# Nanobody design against a bacterial DUF2116 family Zn-ribbon domain-containing protein

Target sequence: MKGCLECGRELLGRCDKKYCSDGCRNSYNNRVHREEMEESRLINRILNNNRKILKGLIIAGRRSSTLLELSEKGFNFRYSTSFEMKKNRKVVIYCYNYSYIIGSKGIVYVAQKII

Starting nanobody, numbered sequentially along the chain: QVQLQESGGGLVQAGGSLRLSCAASGSGFTLVLMGWYRQAPGKEREQVAGILVVGSTKYADSVKGRFTISRDNDTVYLQMNSLKPEDTAVYYCAALYLTLDEPFDMDLYWGQGTQVTVSS

In silico complex, binder last:
Amino acid sequence: MKGCLECGRELLGRCDKKYCSDGCRNSYNNRVHREEMEESRLINRILNNNRKILKGLIIAGRRSSTLLELSEKGFNFRYSTSFEMKKNRKVVIYCYNYSYIIGSKGIVYVAQKII
Amino acid sequence: QVQLQESGGGLVQAGGSLRLSCAASGSGFTLVLMGWYRQAPGKEREQVAGILVVGSTKYADSVKGRFTISRDNDTVYLQMNSLKPEDTAVYYCAALYLTLDEPFDMDLYWGQGTQVTVSS
């Protein structure tokens, strides 16, 4: 017995039916859209926070930090906007117009990308 | 610790297709990005494709339009279409992981490699 994806009521008719009404179809689709937008907002907040941390280092005249220091500032290494994988294990990671390169012993080199 | 397990290599005629997969397993790490490198005999290992957690991708110019990287959780795939003899190489899964244990480390980890051979 199949149920409506939105309200759970028994579906009658075609075996491929997913919703009991146009109202339920619209409600389901609207809810799914809202959930996707919430995820996008969370990711953008994380990326903007990372950008602020890198900007703060640059404004202070710094060219390096550490994985530990960045982590303590709330930097989230899971999210970035772009990357460049180079030869010999070098990776440049971008957060908008800022970049960082992972060095040895937990050192992180930071720079501002020139537009 | 992280383990990368590759599969899907083999022998194929030019113009053919292969799909590589690589599953990452382990605990205590933050995944930053995954990708594929390749190394032909007598050449340096080169990037083929990479993918961020958020889904952004990057490709070497030599494979653009023919190869597609995708990710499903901690498994990365490389769909290789319109294969050429020049694509013959050992293909390595690569992952960039962050550890927060002592010492803090973020490094590029490699799989064992899988051979892809494209005959003319």

All structures and changes in binding described here are computed predictions, and none is measured.

1. The first mutant makes I51V in the starting nanobody, the initial template. I51, in CDR2, only grazes target F83. The predicted effect on binding is a probable wash, and the template is unchanged. V51 grazes F83 in the same way, which suggests that a slightly smaller branched hydrophobe can do the same job.

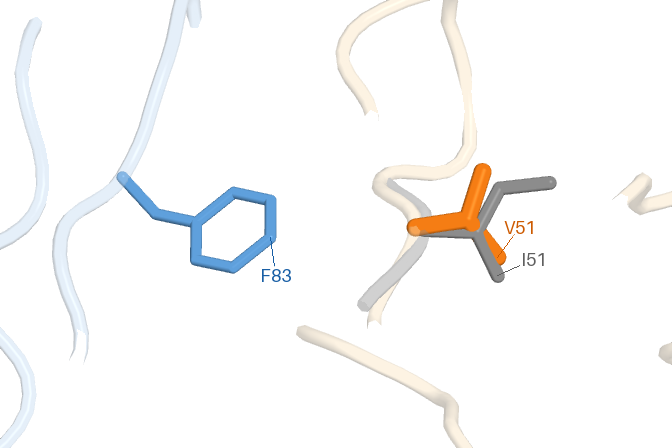
I51V beside target F83, with the old side chain gray, the new one orange and target residues blue. These views use one predicted model apiece and draw its polar contacts as dashes; the text follows the consensus of the predictions, so the two can differ.

2. The next mutant is G50A+L100A+M106R. In the template, G50 of CDR2 brushes target F83 and M85, while in CDR3, L100 has no lasting target contact and M106 rests on target L67, F77 and I102. Its predicted binding is judged far worse, and all three substitutions are dropped. The complex cannot be modelled with confidence, so the new contacts are unknown. A charged arginine in a hydrophobic patch is a plausible cause, as is crowding at position 50, but their effects cannot be separated.

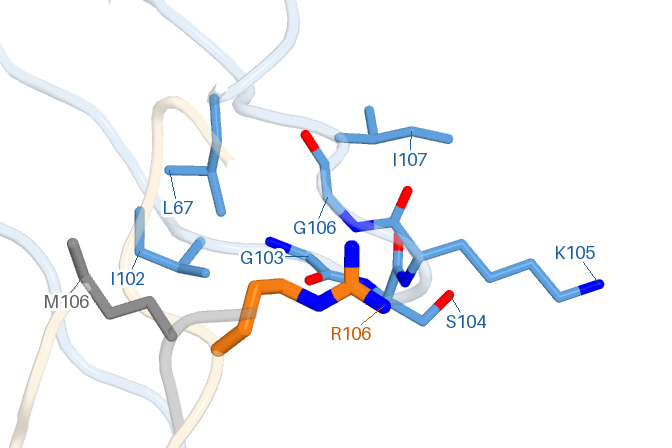
M106R laid onto the earlier design's pose, with target L67, I102 and the stretch from G103 to I107.

3. F104L replaces a CDR3 ring that lies against L67, L68 and S71 on a target helix. The computed strength of binding grows, and this mutant becomes the template. L104 keeps only the L67 contact, but in CDR2, V53 gains target Y79 and S56 forms a hydrogen bond to the backbone of target T81. The smaller side chain may let the nanobody settle more closely on its CDR2 side.

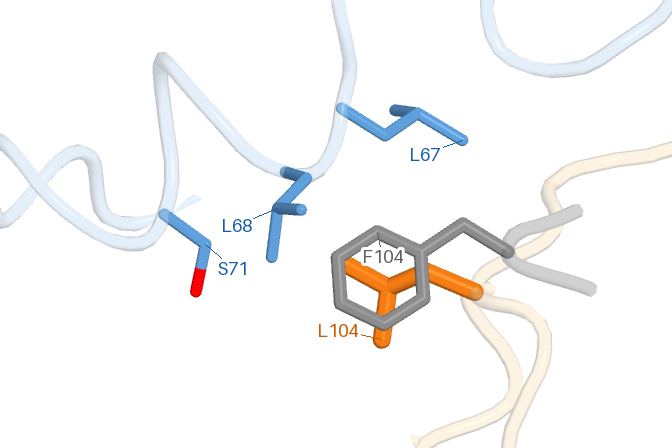
F104L with target L67, L68 and S71.

4. G50K puts a long, charged side chain on a CDR2 glycine that lightly touches target F83. Predicted affinity goes down sharply, and G50 stays. No reliable binding pose emerges. There is probably too little room for lysine here, and the nearby hydrophobic surface would offer little to offset its charge.

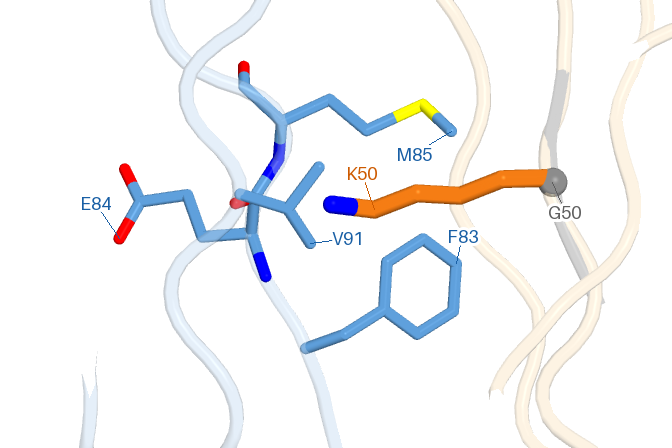
G50K laid onto the earlier design's pose, with target F83, E84, M85 and V91.

5. M106Y exchanges the CDR3 methionine that covers target L67, F77 and I102 for an aromatic residue. The prediction is a probable impairment, so M106 is kept. Y106 leaves that patch and merely skims target R89. Binder L98 picks up target I102, but binder L104 loses target L67. Flexible methionine seems to fit a space that a rigid ring with a polar tip cannot.

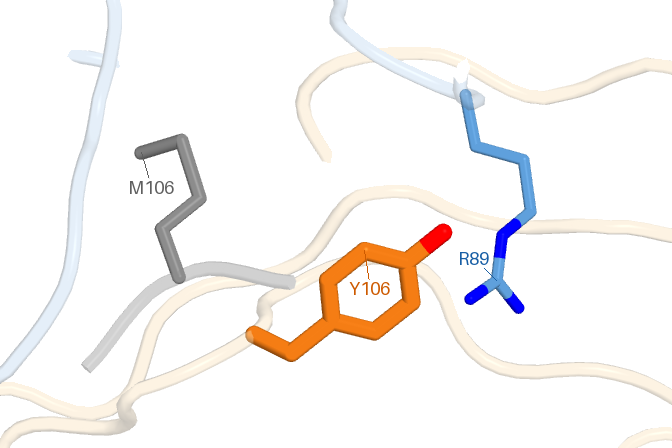
M106Y near target R89, with the old binder laid onto the new pose.

6. T57R changes a CDR2 residue in marginal contact with target F83. Against the template, modelled binding is judged far worse, and the substitution is discarded. R57 finds no stable partner on the target. Binder K58 gains a hydrogen bond to the target F83 backbone and binder L104 regains target L68, but the CDR2 contacts with target Y79 and T81 that arrived with F104L both disappear. Arginine may therefore act indirectly, by shifting how the loop sits.

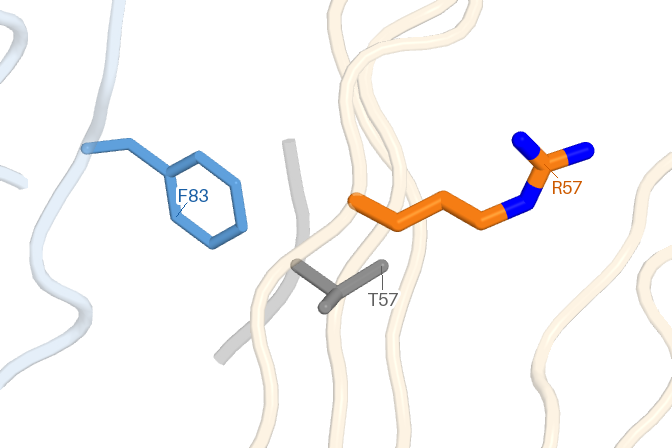
T57R beside target F83.

7. V53E introduces an acid where the CDR2 valine leans on target R78 and Y79. Binding is predicted to strengthen, and the template now carries V53E+F104L. E53 lies against the same two residues. In CDR1, V32 gains target I93 and L33 trades target M85 for V91; in CDR3, L104 gains target L68 and L96 loses target V91. A negative charge near R78 is a reasonable explanation, although no salt bridge is modelled.

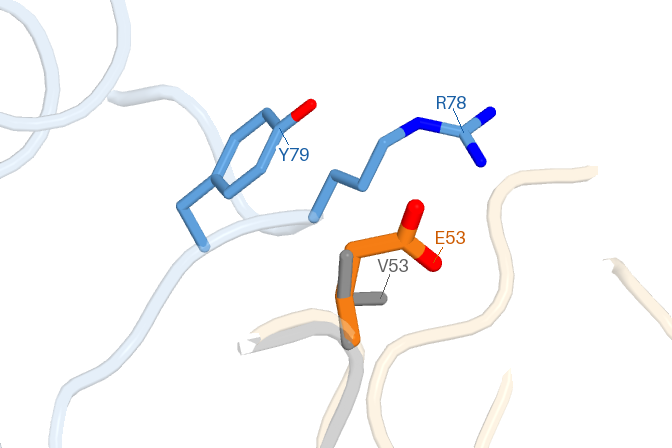
V53E with target R78 and Y79.

8. T30I removes the hydroxyl from a CDR1 position that rests against target R78 and slightly enlarges it. Predicted affinity stays about the same, and T30 remains. I30 still meets R78. Binder L96 recovers target V91 as binder L33 loses it, and binder L52 loses target S80. A compact branched side chain appears sufficient here, whether polar or not.

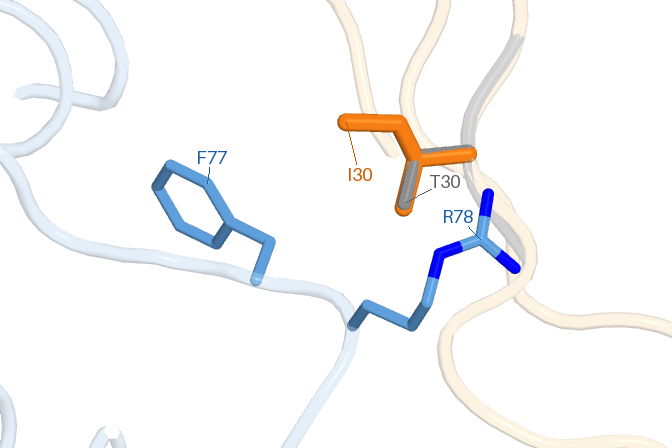
T30I with target F77 and R78.

9. I51K places a charge on the CDR2 isoleucine at the fringe of target F83. The computed result is a large probable impairment, and the template stands. K51 still only grazes F83, but binder E53 loses target R78 and Y79, and binder V32 loses target I93. A hydrogen bond from binder K58 to the F83 backbone does not compensate. Since valine is tolerated, position 51 probably supports the loop through hydrophobic packing within the nanobody.

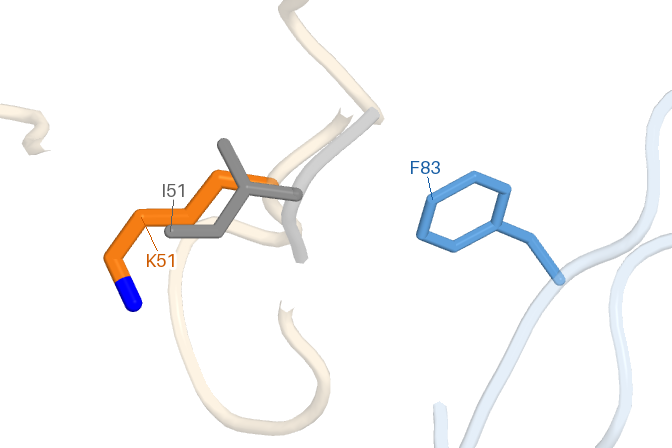
I51K beside target F83.

10. L33F enlarges a CDR1 residue seated on F83 and V91 in the target's strands. Its expected binding is judged equivalent, and L33 is retained. F33 adds target M85, and binder K58, L98 and L108 each gain a contact. However, binder M106 loses target L67 and F77, and binder L104 loses target L68. Better coverage of the strands seems to be offset by poorer seating of CDR3.

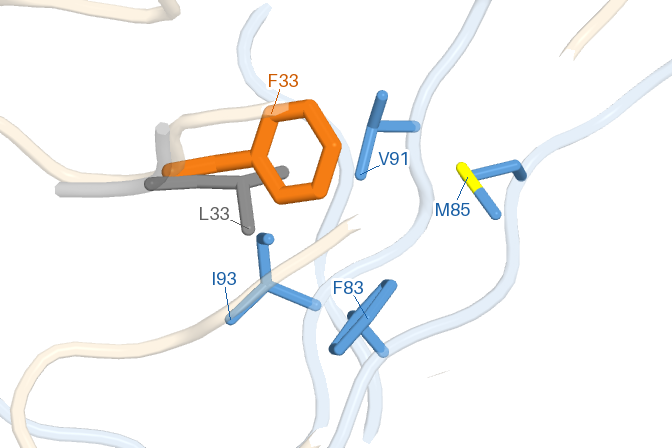
L33F with target F83, M85, V91 and I93.

11. T30Y puts a large ring in place of the CDR1 threonine that contacts target R78. The predicted strength of binding shrinks greatly, and the mutant is set aside. Y30 keeps the R78 contact and binder L33 gains target M85, but binder E53 loses R78 and binder V32 loses target F77 and I93. Given that isoleucine is accepted, the likely problem is bulk that displaces neighboring contacts.

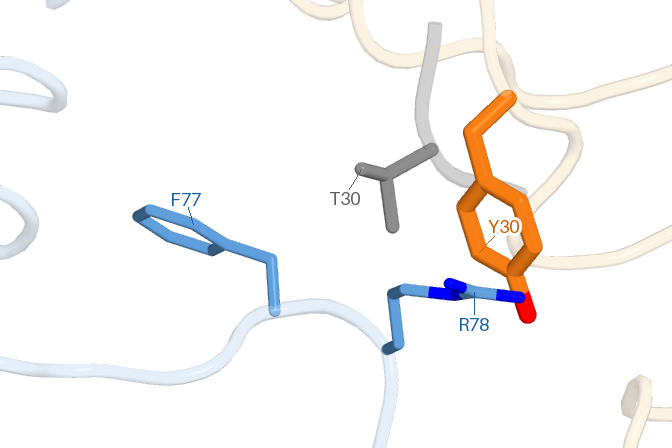
T30Y with target F77 and R78.

12. E53V+V54L+L100Y combines a reversion with two new substitutions. In the template's CDR2, E53 touches target R78 and Y79 and V54 touches Y79 alone, while L100 in CDR3 has no regular partner. Predicted affinity goes up, and all three enter the template alongside F104L. V53 holds R78 and Y79, and L54 keeps Y79 while reaching the target's helical residues I43 and L47. Binder Y100 makes no lasting contact. Binder L96 and L108 gain target V91, and binder S56 loses its hydrogen bond to target T81. Leucine's longer hydrophobic reach is an attractive explanation, but no mutant tests it alone.

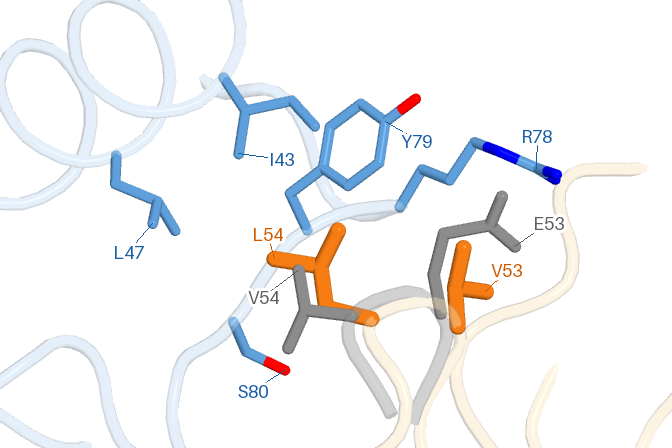
V54L and E53V with target I43, L47, R78, Y79 and S80.

13. D101G removes an acidic CDR3 side chain that has no consistent contact with the target. The prediction is a probable wash, and D101 stays. G101 is equally uninvolved, though binder L52 gains target T81. This side chain appears to contribute little to the interface.

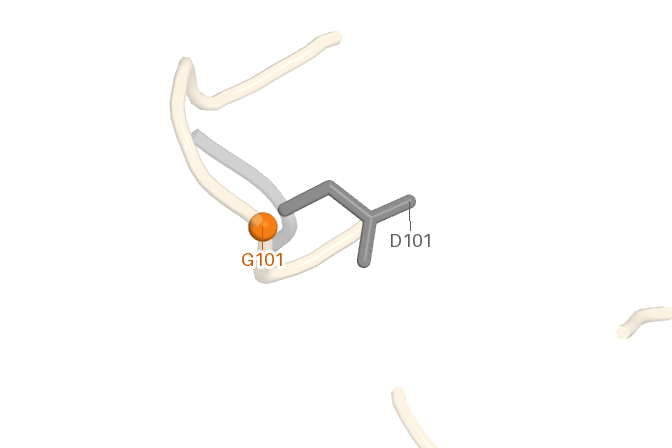
D101G, with no target residue close enough to be drawn.

14. L31G strips the side chain from a CDR1 residue that just reaches target R78. Its computed binding is judged worse than the template's, so L31 is kept. G31 has no stable target contact, binder V32 loses target I93, and binder L104 loses target L68. Binder R71 is no longer close to the like-charged R78, but that relief is evidently not enough. Glycine may make CDR1 too flexible to hold V32 in place.

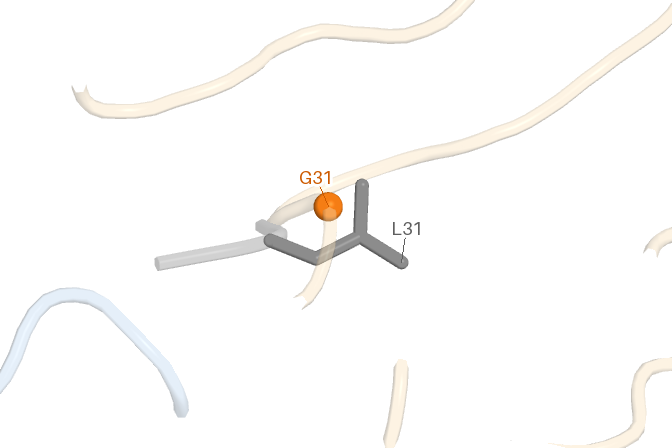
L31G, with no target residue within drawing range.

15. D105T neutralizes a CDR3 residue in glancing contact with target L67. The modelled strength of binding persists, and the template is unchanged. T105 touches L67 just as lightly, while binder L108 loses target V91. The charge at this position seems dispensable.

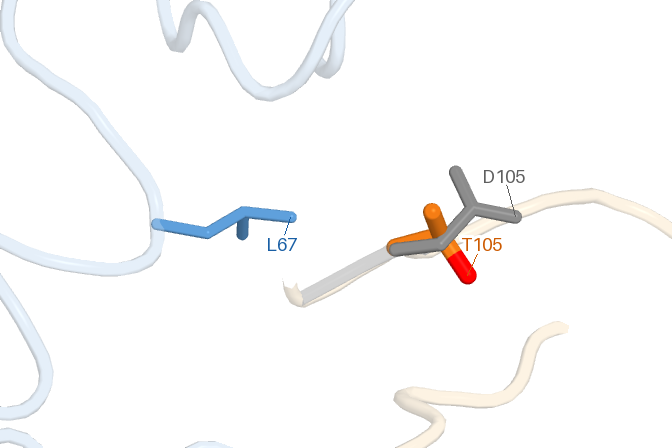
D105T beside target L67.

16. L31N+Y97F+T99I alters the CDR1 leucine that skims target R78 and two CDR3 residues without persistent target contacts. Predicted affinity stays about level, and none of the three is adopted. N31 still skims R78, and F97 and I99 remain unengaged. As with L31G, binder R71 parts from R78 and binder L104 loses target L68, but here binder V32 keeps target I93. Position 31 may need a side chain more than it needs leucine, although the other substitutions could mask a cost.

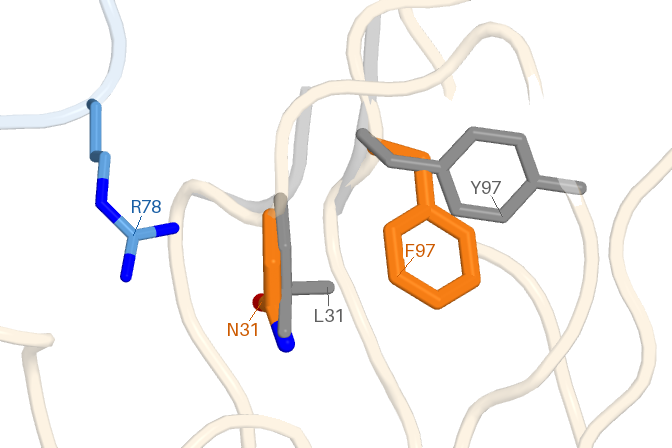
L31N and Y97F, with target R78.

17. L52M lengthens a CDR2 residue that lies across target S80, S82 and F83. Modelling points to a probable impairment, and L52 remains. M52 keeps those contacts and extends to target I93, but binder V32 and L96 both lose I93, and binder L108 loses target V91. Methionine appears to compete for a surface that its neighbors already cover well.

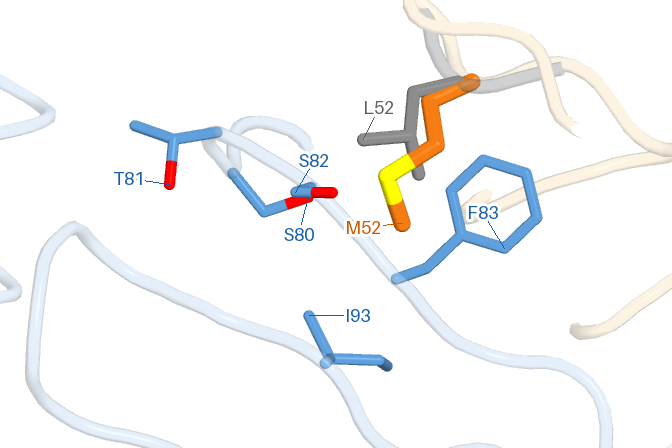
L52M with target S80, T81, S82, F83 and I93.

18. L33V shortens the CDR1 leucine that now spans target F83, M85 and V91. Its predicted binding is judged worse, and the template keeps L33. V33 reaches only F83, while binder L52 gains target T81. Since phenylalanine is tolerated, this position probably needs at least the length of leucine to bridge the target's strands.

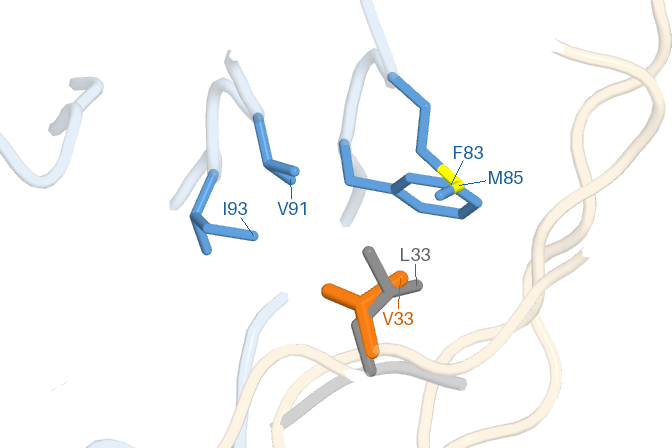
L33V with target F83, M85, V91 and I93.

The best design is mutant 12, which differs from the starting nanobody by V54L+L100Y+F104L, with position 53 back at valine. It is predicted to bind far better than the start, and its interface is modelled with confidence.

Final sequence: QVQLQESGGGLVQAGGSLRLSCAASGSGFTLVLMGWYRQAPGKEREQVAGILVLGSTKYADSVKGRFTISRDNDTVYLQMNSLKPEDTAVYYCAALYLTYDEPLDMDLYWGQGTQVTVSS

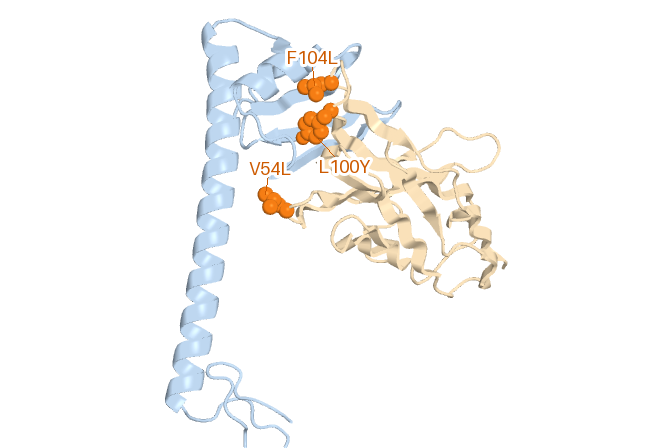
The final complex, with the target pale blue, the binder pale orange and the side chains that differ from the start as orange spheres.

The predictions favor a largely hydrophobic binding surface with closely matched side-chain sizes. Around target F83, M85, V91 and I93, the interface is carried by binder V32, L33, L52, L96 and L108. Leucine or phenylalanine suits position 33, and leucine does better than methionine at 52. Binder K58 adds a hydrogen bond to the target F83 backbone. In the framework, Y37 and Q47 cover target M85, and W110 meets target R89.

At the patch formed by target L67, L68, F77 and I102, the favored binder presents nonaromatic hydrophobes: L98, L104 and M106. Near target R78 and Y79, binder position 30 suits a compact residue such as threonine or isoleucine. Position 53 accepts valine or glutamate, with glutamate ahead when changed alone. Leucine at 54 extends the interface to target I43 and L47, and its combination with E53 is untested.

The predictions disfavor lysine at binder positions 50 and 51, arginine at 57, tyrosine at 30 and 106, valine at 33 and glycine at 31. Arginine at 106 is also suspect. Positions 31, 50, 51 and 57 hardly touch the target, yet changes there can be costly. The safest choices in the models are a side chain at 31, glycine at 50, a branched hydrophobe at 51 and threonine at 57.